The target is a YecA family protein from Aestuariivirga.

Target sequence: MSDQLLAQLPWFRSYIESGRAPAWTMGPSDLHGFLTALAMAGPVPDGHWTSWVWSGEVPEFASGDEEQNVLDELLALEDQVRRGLGSFRPLSVTTLPHAGGGWYFVADWAEGFLQAIEANPQPWQVALDEAETSLSVVLGTCYNNHDDDNQGYVGLEALDEINYHIRQLHKVMRNAAGQAIARAA

Starting minibinder sequence: MSRFERIRDRARSFAETNGVDPDAFVADVEARLRASPDDGLSDPEFFGVALRVMIDVLFEHLDRR

In silico complex, binder last:
């Protein structure tokens, strides 16, 4: 699954592999989680979400062509994620099987999701009021498993539960945005 | 690392990202969490409570500016 996402981002993959990218650049799972939360909440206050991809560092590109193509891919991915929120499986997570199989690593995705909340927390007040359980389930892997061997991994049933709760969060956030637009009009 | 230490680290990040005093913010978050009952909460349930506290305290601090 993570290889499929990077296959859609050849310039971003090449940039990361070049060693020119900032050290704390988001991986594909962090990026997808971040963009999922961003799609639910709307743009960050300053309108320049790509700075979070680089953890606030200034990216150095080998050329203007590399810069333009990398940023165009990130913007296209944002649009793809936004359009995909209405699907049966709105989440694509990086799945690295634990030894023995049956476990999926989701902690990077959840960390990216949380960073989007941190960047723009105001829209998420409605989720705390109306979908707190869903928000806790979606983010729980950030704080699960620190006292056991399953650090950041979930089984398939838990992954299905996370997808269900992403859909519930989307419904709540969408309804809140629609009400805000109606009042402003 | 304890659940409180993880929350402290996250709260500092929230404060820095949103331009409020990190020391004051973390202190307020910790005080409110210690006043809240946490008996029998799993780590994810405790994080949910902590996230609500962090967002509530954040808007209180932003309103002071």
């Amino acid at each position: 699954m993570s290889d499929q996402l990077l296959a859609q981002l050849p310039w971003f993959r090449s940039y990361i592999e070049s060693g020119r990218a900032p050290a704390w650049t988001m991986g594909p799972s962090d990026l997808h989680g971040f963009l999922t939360a961003l799609a639910m909440a709307g743009p960050v206050p300053d309108g320049h979400w790509t700075s979070w991809v680089w953890s606030g560092e200034v990216p150095e590109f080998a050329s203007g062509d590399e810069e333009q193509n990398v940023l165009d891919e990130l913007l296209a991915l944002e649009d793809q994620v936004r359009r995909g929120l209405g699907s049966f499986r709105p989440l694509s997570v990086t799945t690295l099987p634990h030894a023995g199989g049956g476990w999926y690593f989701v902690a990077d995705w959840a960390e990216g999701f949380l960073q989007a909340i941190e960047a723009n927390p105001q829209p998420w007040q409605v989720a705390l009021d109306e979908a707190e359980t869903s928000l806790s389930v979606v983010l729980g892997t950030c704080y699960n498993n620190h006292d056991d061997d399953n650090q950041g991994y979930v089984g398939l049933e838990a992954l299905d539960e996370i997808n269900y709760h992403i859909r519930q969060l989307h419904k709540v956030m969408r309804n809140a945005a629609g009400q805000a637009i109606a009042r402003a009009a | 690392m304890s659940r409180f230490e993880r929350i402290r680290d996250r709260a500092r990040s929230f404060a820095e990202t949103n331009g409020v005093d990190p020391d004051a913010f973390v202190a307020d978050v910790e005080a409110r969490l210690r006043a809240s009952p946490d008996d029998g909460l799993s780590d994810p349930e405790f994080f949910g409570v902590a996230l609500r506290v962090m967002i509530d305290v954040l808007f209180e601090h932003l309103d002071r500016r």

Every structure and outcome here is a computational prediction, not a laboratory measurement.

## Variant 1: R6M and N18Y

In predicted binding, R6M with N18Y is a large step backward from the starting design. In the binder's first helix, R6 hydrogen-bonds to the target's H146 and rests against Y143, while N18 hydrogen-bonds to the target's E118 backbone and touches P121. Methionine lacks arginine's hydrogen-bond donors, and tyrosine is much bulkier than asparagine. No reliable bound arrangement emerges, so neither change can be singled out.

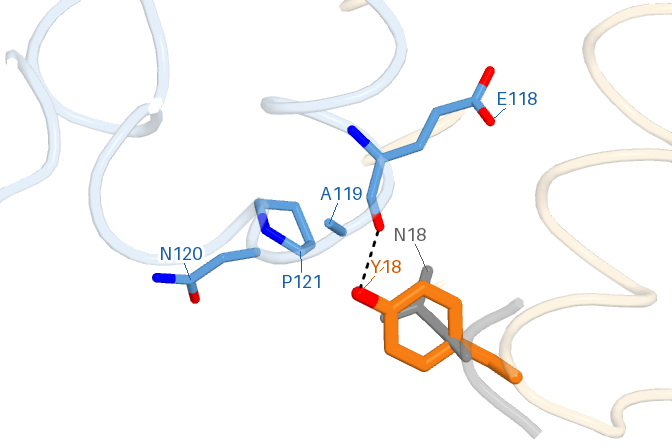
N18Y near the target's E118 and P121, with the old side chain gray, the new one orange and target residues blue. These views use one predicted model apiece and draw its polar contacts as dashes; the description keeps to bonds found in a majority of the models.

## Variant 2: N18I and D43E

For N18I with D43E, the predicted result is a heavy loss relative to the best design so far. Isoleucine's side chain cannot reproduce N18's hydrogen bond, and glutamate lengthens a third-helix residue lying against the target's Y143. Either could matter, but the binder's placement becomes uncertain.

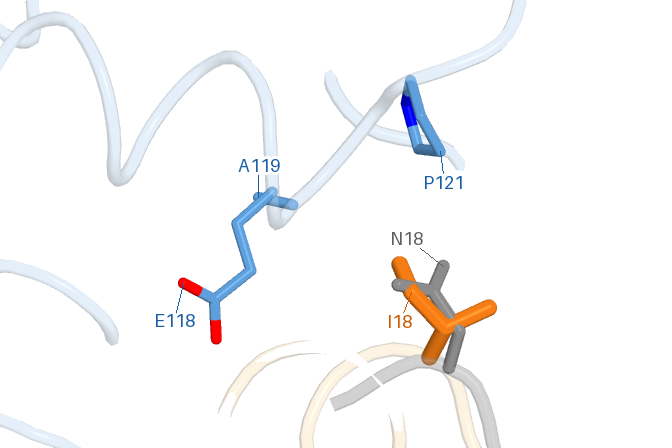
N18I, overlaid on the earlier design's pose, near the target's E118 and P121.

## Variant 3: F14Y and F59I

F14Y with F59I makes predicted binding much weaker. The binder's F14 lies against the target's L114 and E118, and its F59 covers P121, Q122 and Q125. An added hydroxyl may be awkward to bury, and isoleucine offers less surface than a ring. No dependable complex is available to check either idea.

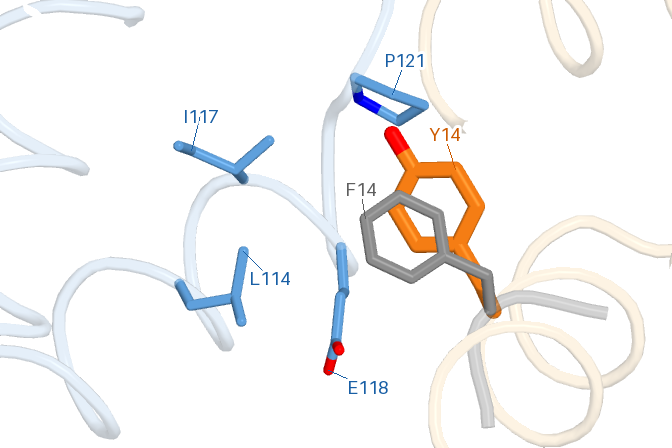
F14Y near the target's L114, I117 and E118.

## Variant 4: L51Q and F59D

In modelled binding, L51Q with F59D falls far behind the best design so far. L51, in the binder's third helix, meets the target's L135. Both changes put polar groups where nonpolar side chains made contact, probably making these surfaces costlier to bury. The model cannot settle on a placement.

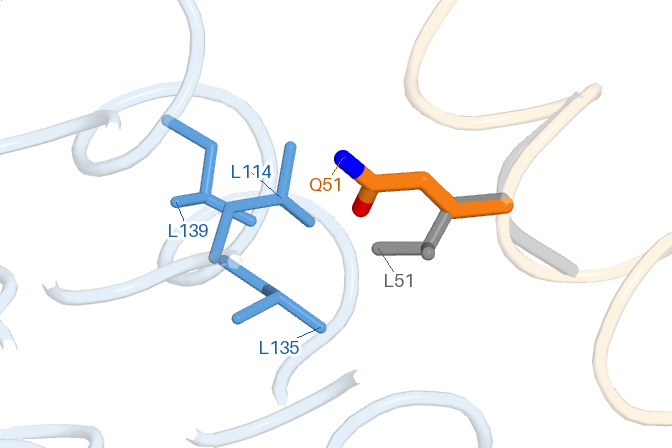
L51Q, overlaid on the earlier design's pose, near the target's L114, L135 and L139.

## Variant 5: F14G and I55Q

The prediction for F14G with I55Q is a large loss. Glycine removes the ring that meets the target's L114 and tends to loosen helices. Glutamine puts an amide where the binder's I55 touches the target's L128. Lost nonpolar packing plausibly explains why no convincing complex forms.

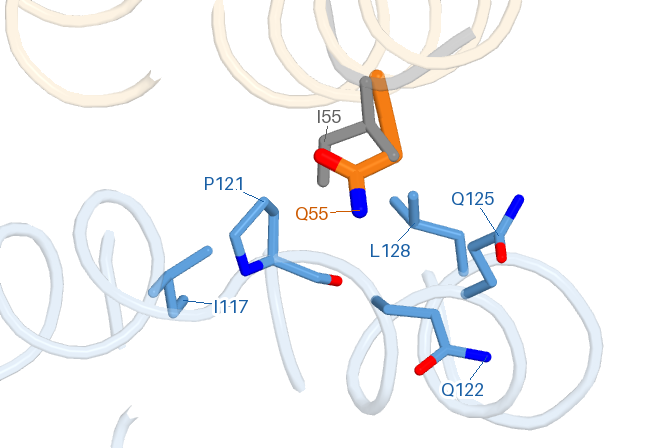
I55Q, overlaid on the earlier design's pose, near the target's I117 and L128.

## Variant 6: F14D and L51K

F14D with L51K sharply weakens predicted binding. Both introduce charge where the binder meets target leucines, L114 and L135, and the aspartate may also repel the target's E118. These remain inferences, since the new contacts cannot be trusted.

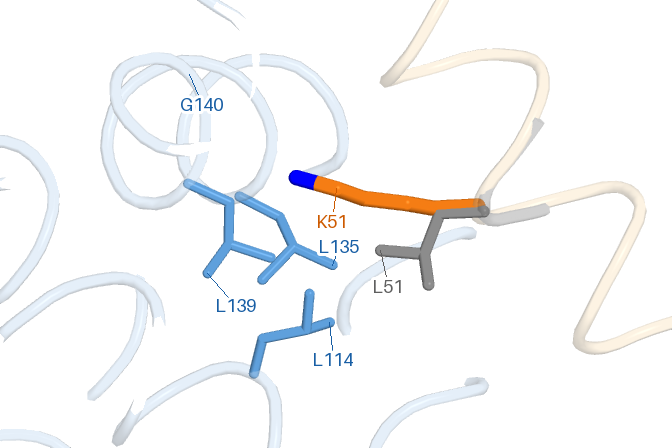
L51K, overlaid on the earlier design's pose, near the target's L135 and L139.

## Variant 7: S13F and F47D

In computed binding, S13F with F47D is a major setback. Phenylalanine removes the hydroxyl through which the binder's S13 bonds to the target's E118. Short aspartate replaces a third-helix ring that touches the target's L114, L139 and Y143. The binder has no clear position, and the two effects cannot be separated.

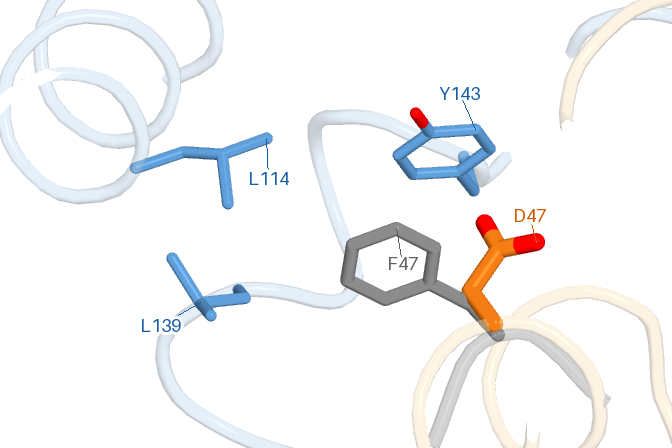
F47D, overlaid on the earlier design's pose, near the target's L114, L139 and Y143.

## Variant 8: R10N and L51F

For R10N with L51F, the model predicts a steep loss. The binder's R10 forms salt bridges with the target's E111 and E118 and leans on L114. Short, neutral asparagine cannot make those bridges, while phenylalanine may crowd the space beside the target's L135. The resulting complex is too uncertain to interpret.

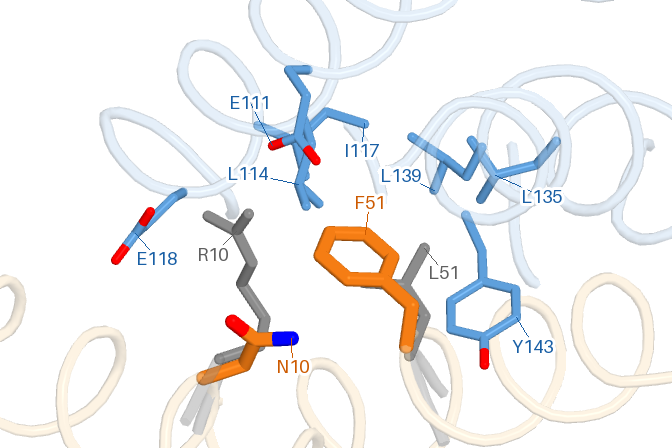
L51F and R10N near the target's E111, L114, E118 and L135.

## Variant 9: I7V and R10N

I7V with R10N makes predicted binding weaker. The binder's I7 only grazes the target's Y143, and V7 makes no lasting contact. N10 loses both salt bridges and just brushes the target's L114. The binder's R6 now pairs with the target's E111, and its F14 reaches I117, but these gains apparently do not compensate.

Because this variant still docks, L51F probably contributed to the larger loss in variant 8.

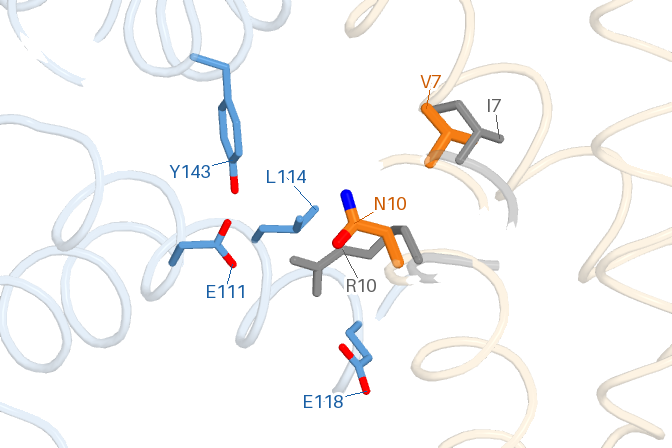
R10N and I7V near the target's E111, L114, E118 and Y143.

## Variant 10: S13R and T17N

In predicted binding, S13R with T17N is a long step down from the best design so far. The binder's S13 and T17 both hydrogen-bond to the target's E118, and T17 also touches W52. Arginine might seem a natural partner for glutamate, but no credible complex results. Small hydroxyl side chains may fit this spot better.

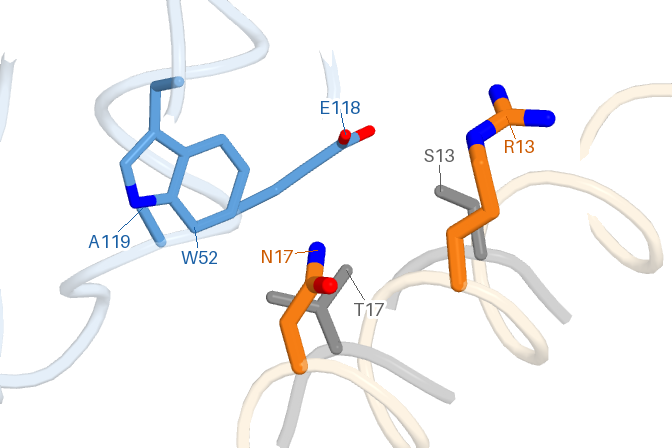
T17N and S13R near the target's W52 and E118.

## Variant 11: I7F and I55V

The expected result for I7F with I55V is a large loss in binding. Phenylalanine adds bulk at a binder position that scarcely meets the target, while valine shortens the side chain reaching the target's L128. Crowding or lost reach could be responsible, but the docking is too doubtful to tell.

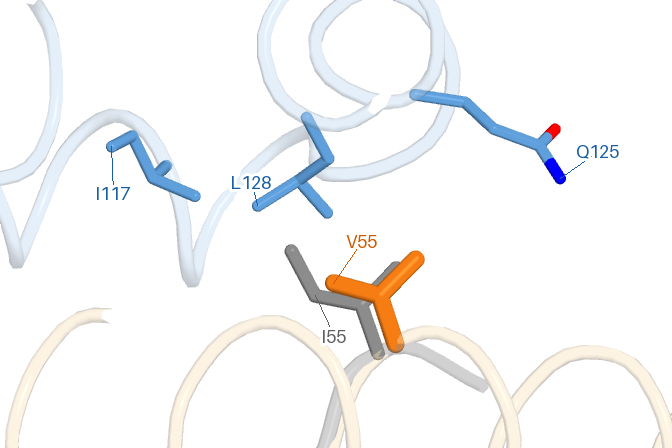
I55V near the target's I117, Q125 and L128.

## Variant 12: N18Y and L41S

N18Y with L41S lowers predicted binding. Y18 keeps the contact with the target's P121 and hydrogen-bonds to the backbone of both E118 and A119. Binder loop position 41 has no consistent target contact before or after.

Elsewhere, the binder's L51 gains the target's I117 and its I55 gains Q125, while its L58 loses P121. These contacts do not readily explain the decline; serine might affect the binder's own fold.

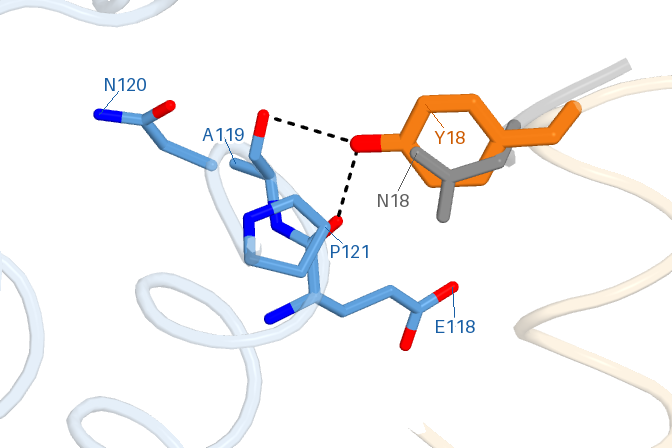
N18Y near the target's E118, A119 and P121.

## Variant 13: I7L and I55L

In predicted binding, I7L with I55L is a large improvement over the best design so far. L55 keeps the contact with the target's L128 and adds I117, while L7 loses isoleucine's faint touch on Y143. The binder's R52 gains packing and a hydrogen bond with the target's S136, and its R6 largely withdraws from Y143.

Leucine branches farther from the backbone than isoleucine and suits helices better, so it may bridge the two nonpolar target residues more comfortably. Neither change is tested alone, however. Both are carried forward.

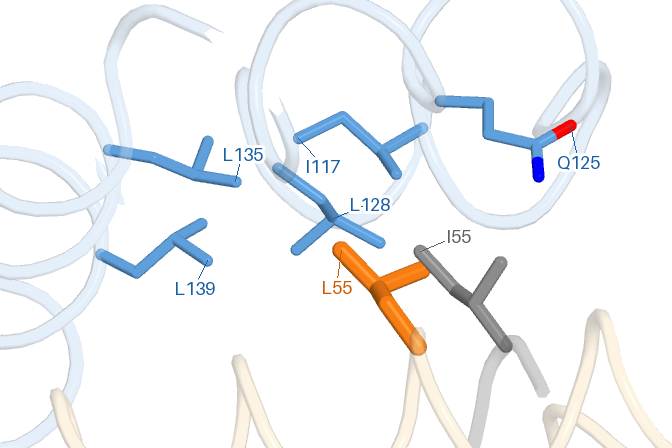
I55L near the target's I117 and L128.

## Variant 14: F14Y and P44V

For F14Y with P44V, the prediction is a severe loss relative to the new best design so far. Tyrosine again adds a hydroxyl near the target's L114. Valine replaces a proline that touches the target's N144 and may help start the binder's third helix. No stable placement emerges. F14Y is suspect after appearing in variant 3 too, though it is never isolated.

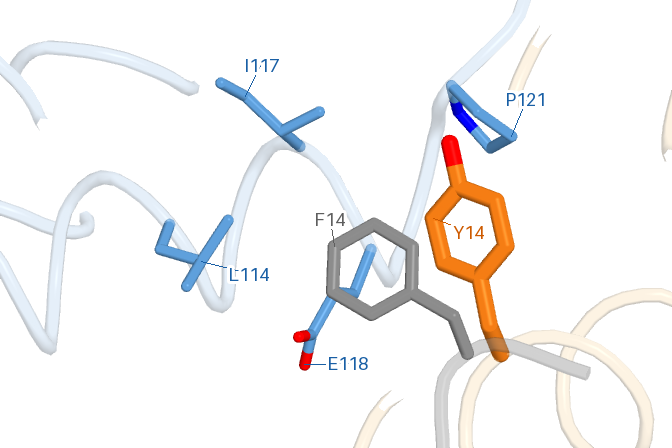
F14Y near the target's L114, I117 and E118.

## Variant 15: N18Y and D63E

N18Y with D63E makes modelled binding far weaker and leaves the binder's position unresolved. D63, near the binder's end, has no regular target contact, so suspicion falls on replacing N18 beside the target's E118 and P121. Yet Y18 docks in variant 12, so the contacts cannot fully explain this loss.

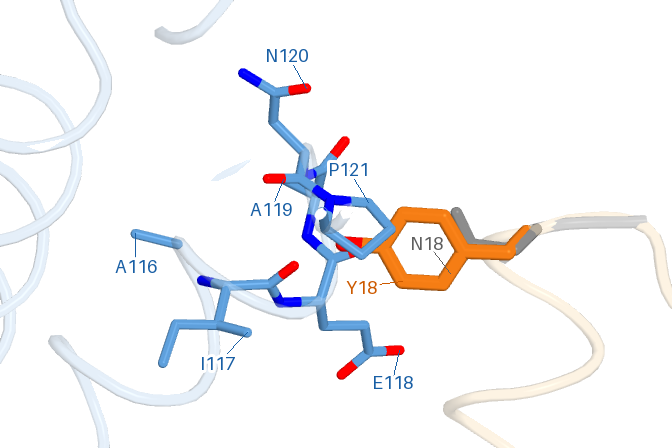
N18Y, overlaid on the earlier design's pose, near the target's E118, A119 and P121.

## Variant 16: R6H and F47E

In predicted binding, R6H with F47E improves on the best design so far. By this stage, the binder's R6 only skims the target's Y143, and H6 makes no persistent contact. F47 meets only Y143, whereas E47 also lies against the target's G140 and C142.

The binder's D43 gains a hydrogen bond to the target's Y143, its P44 now rests on that ring, and its L51 reaches C142. R52 stops packing against the target's S136 but keeps the hydrogen bond. Flexible glutamate, longer than the aspartate in variant 7, may let the third helix settle against this region, although the credit belongs to the pair. Both changes are kept.

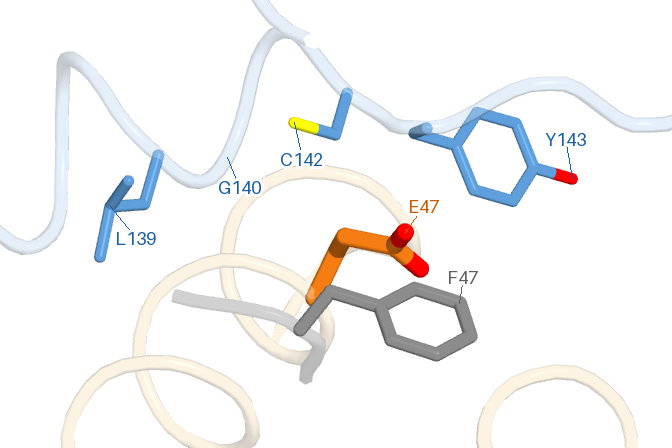
F47E near the target's G140, C142 and Y143.

## What this target wants from a binder

Variant 16 is the best overall. It carries R6H, I7L, F47E and I55L, and is predicted to bind far better than the starting design, with a confidently modelled interface.

Final sequence: MSRFEHLRDRARSFAETNGVDPDAFVADVEARLRASPDDGLSDPEFEGVALRVMLDVLFEHLDRR

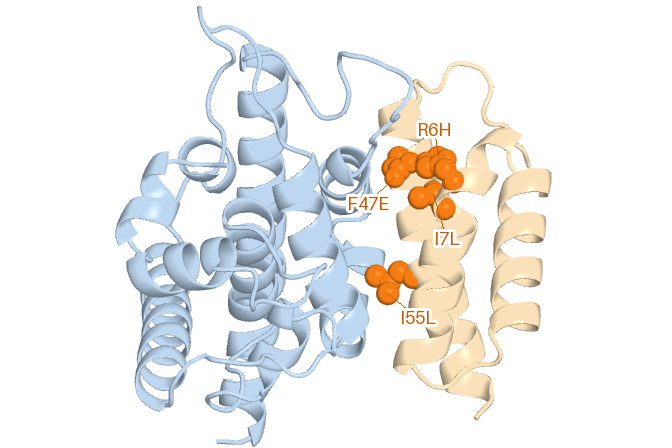
The final complex, with the target pale blue, the binder pale orange and the changed side chains as orange spheres.

On the binder's first helix, the predictions favor a long, positive R10 facing the target's E111, and F14 against L114. They also favor small polar S13, T17 and N18, which hydrogen-bond to the target's E118.

On the third helix, they favor nonpolar side chains: L51 against the target's L114, L139 and C142, L55 across I117 and L128, and L58 and F59 around P121. The binder's R52 adds a salt bridge to the target's E132 and a hydrogen bond to S136. Its D43, P44 and E47 gather around the target's Y143, so position 47 need not be aromatic. Positions 6 and 7 need no direct target contact.

The predictions argue against polar or charged replacements at binder positions 14, 51, 55 and 59, against shortening R10, and against bulky residues at 13 or 18. Because every variant pairs two changes, these warnings are inferences about individual positions.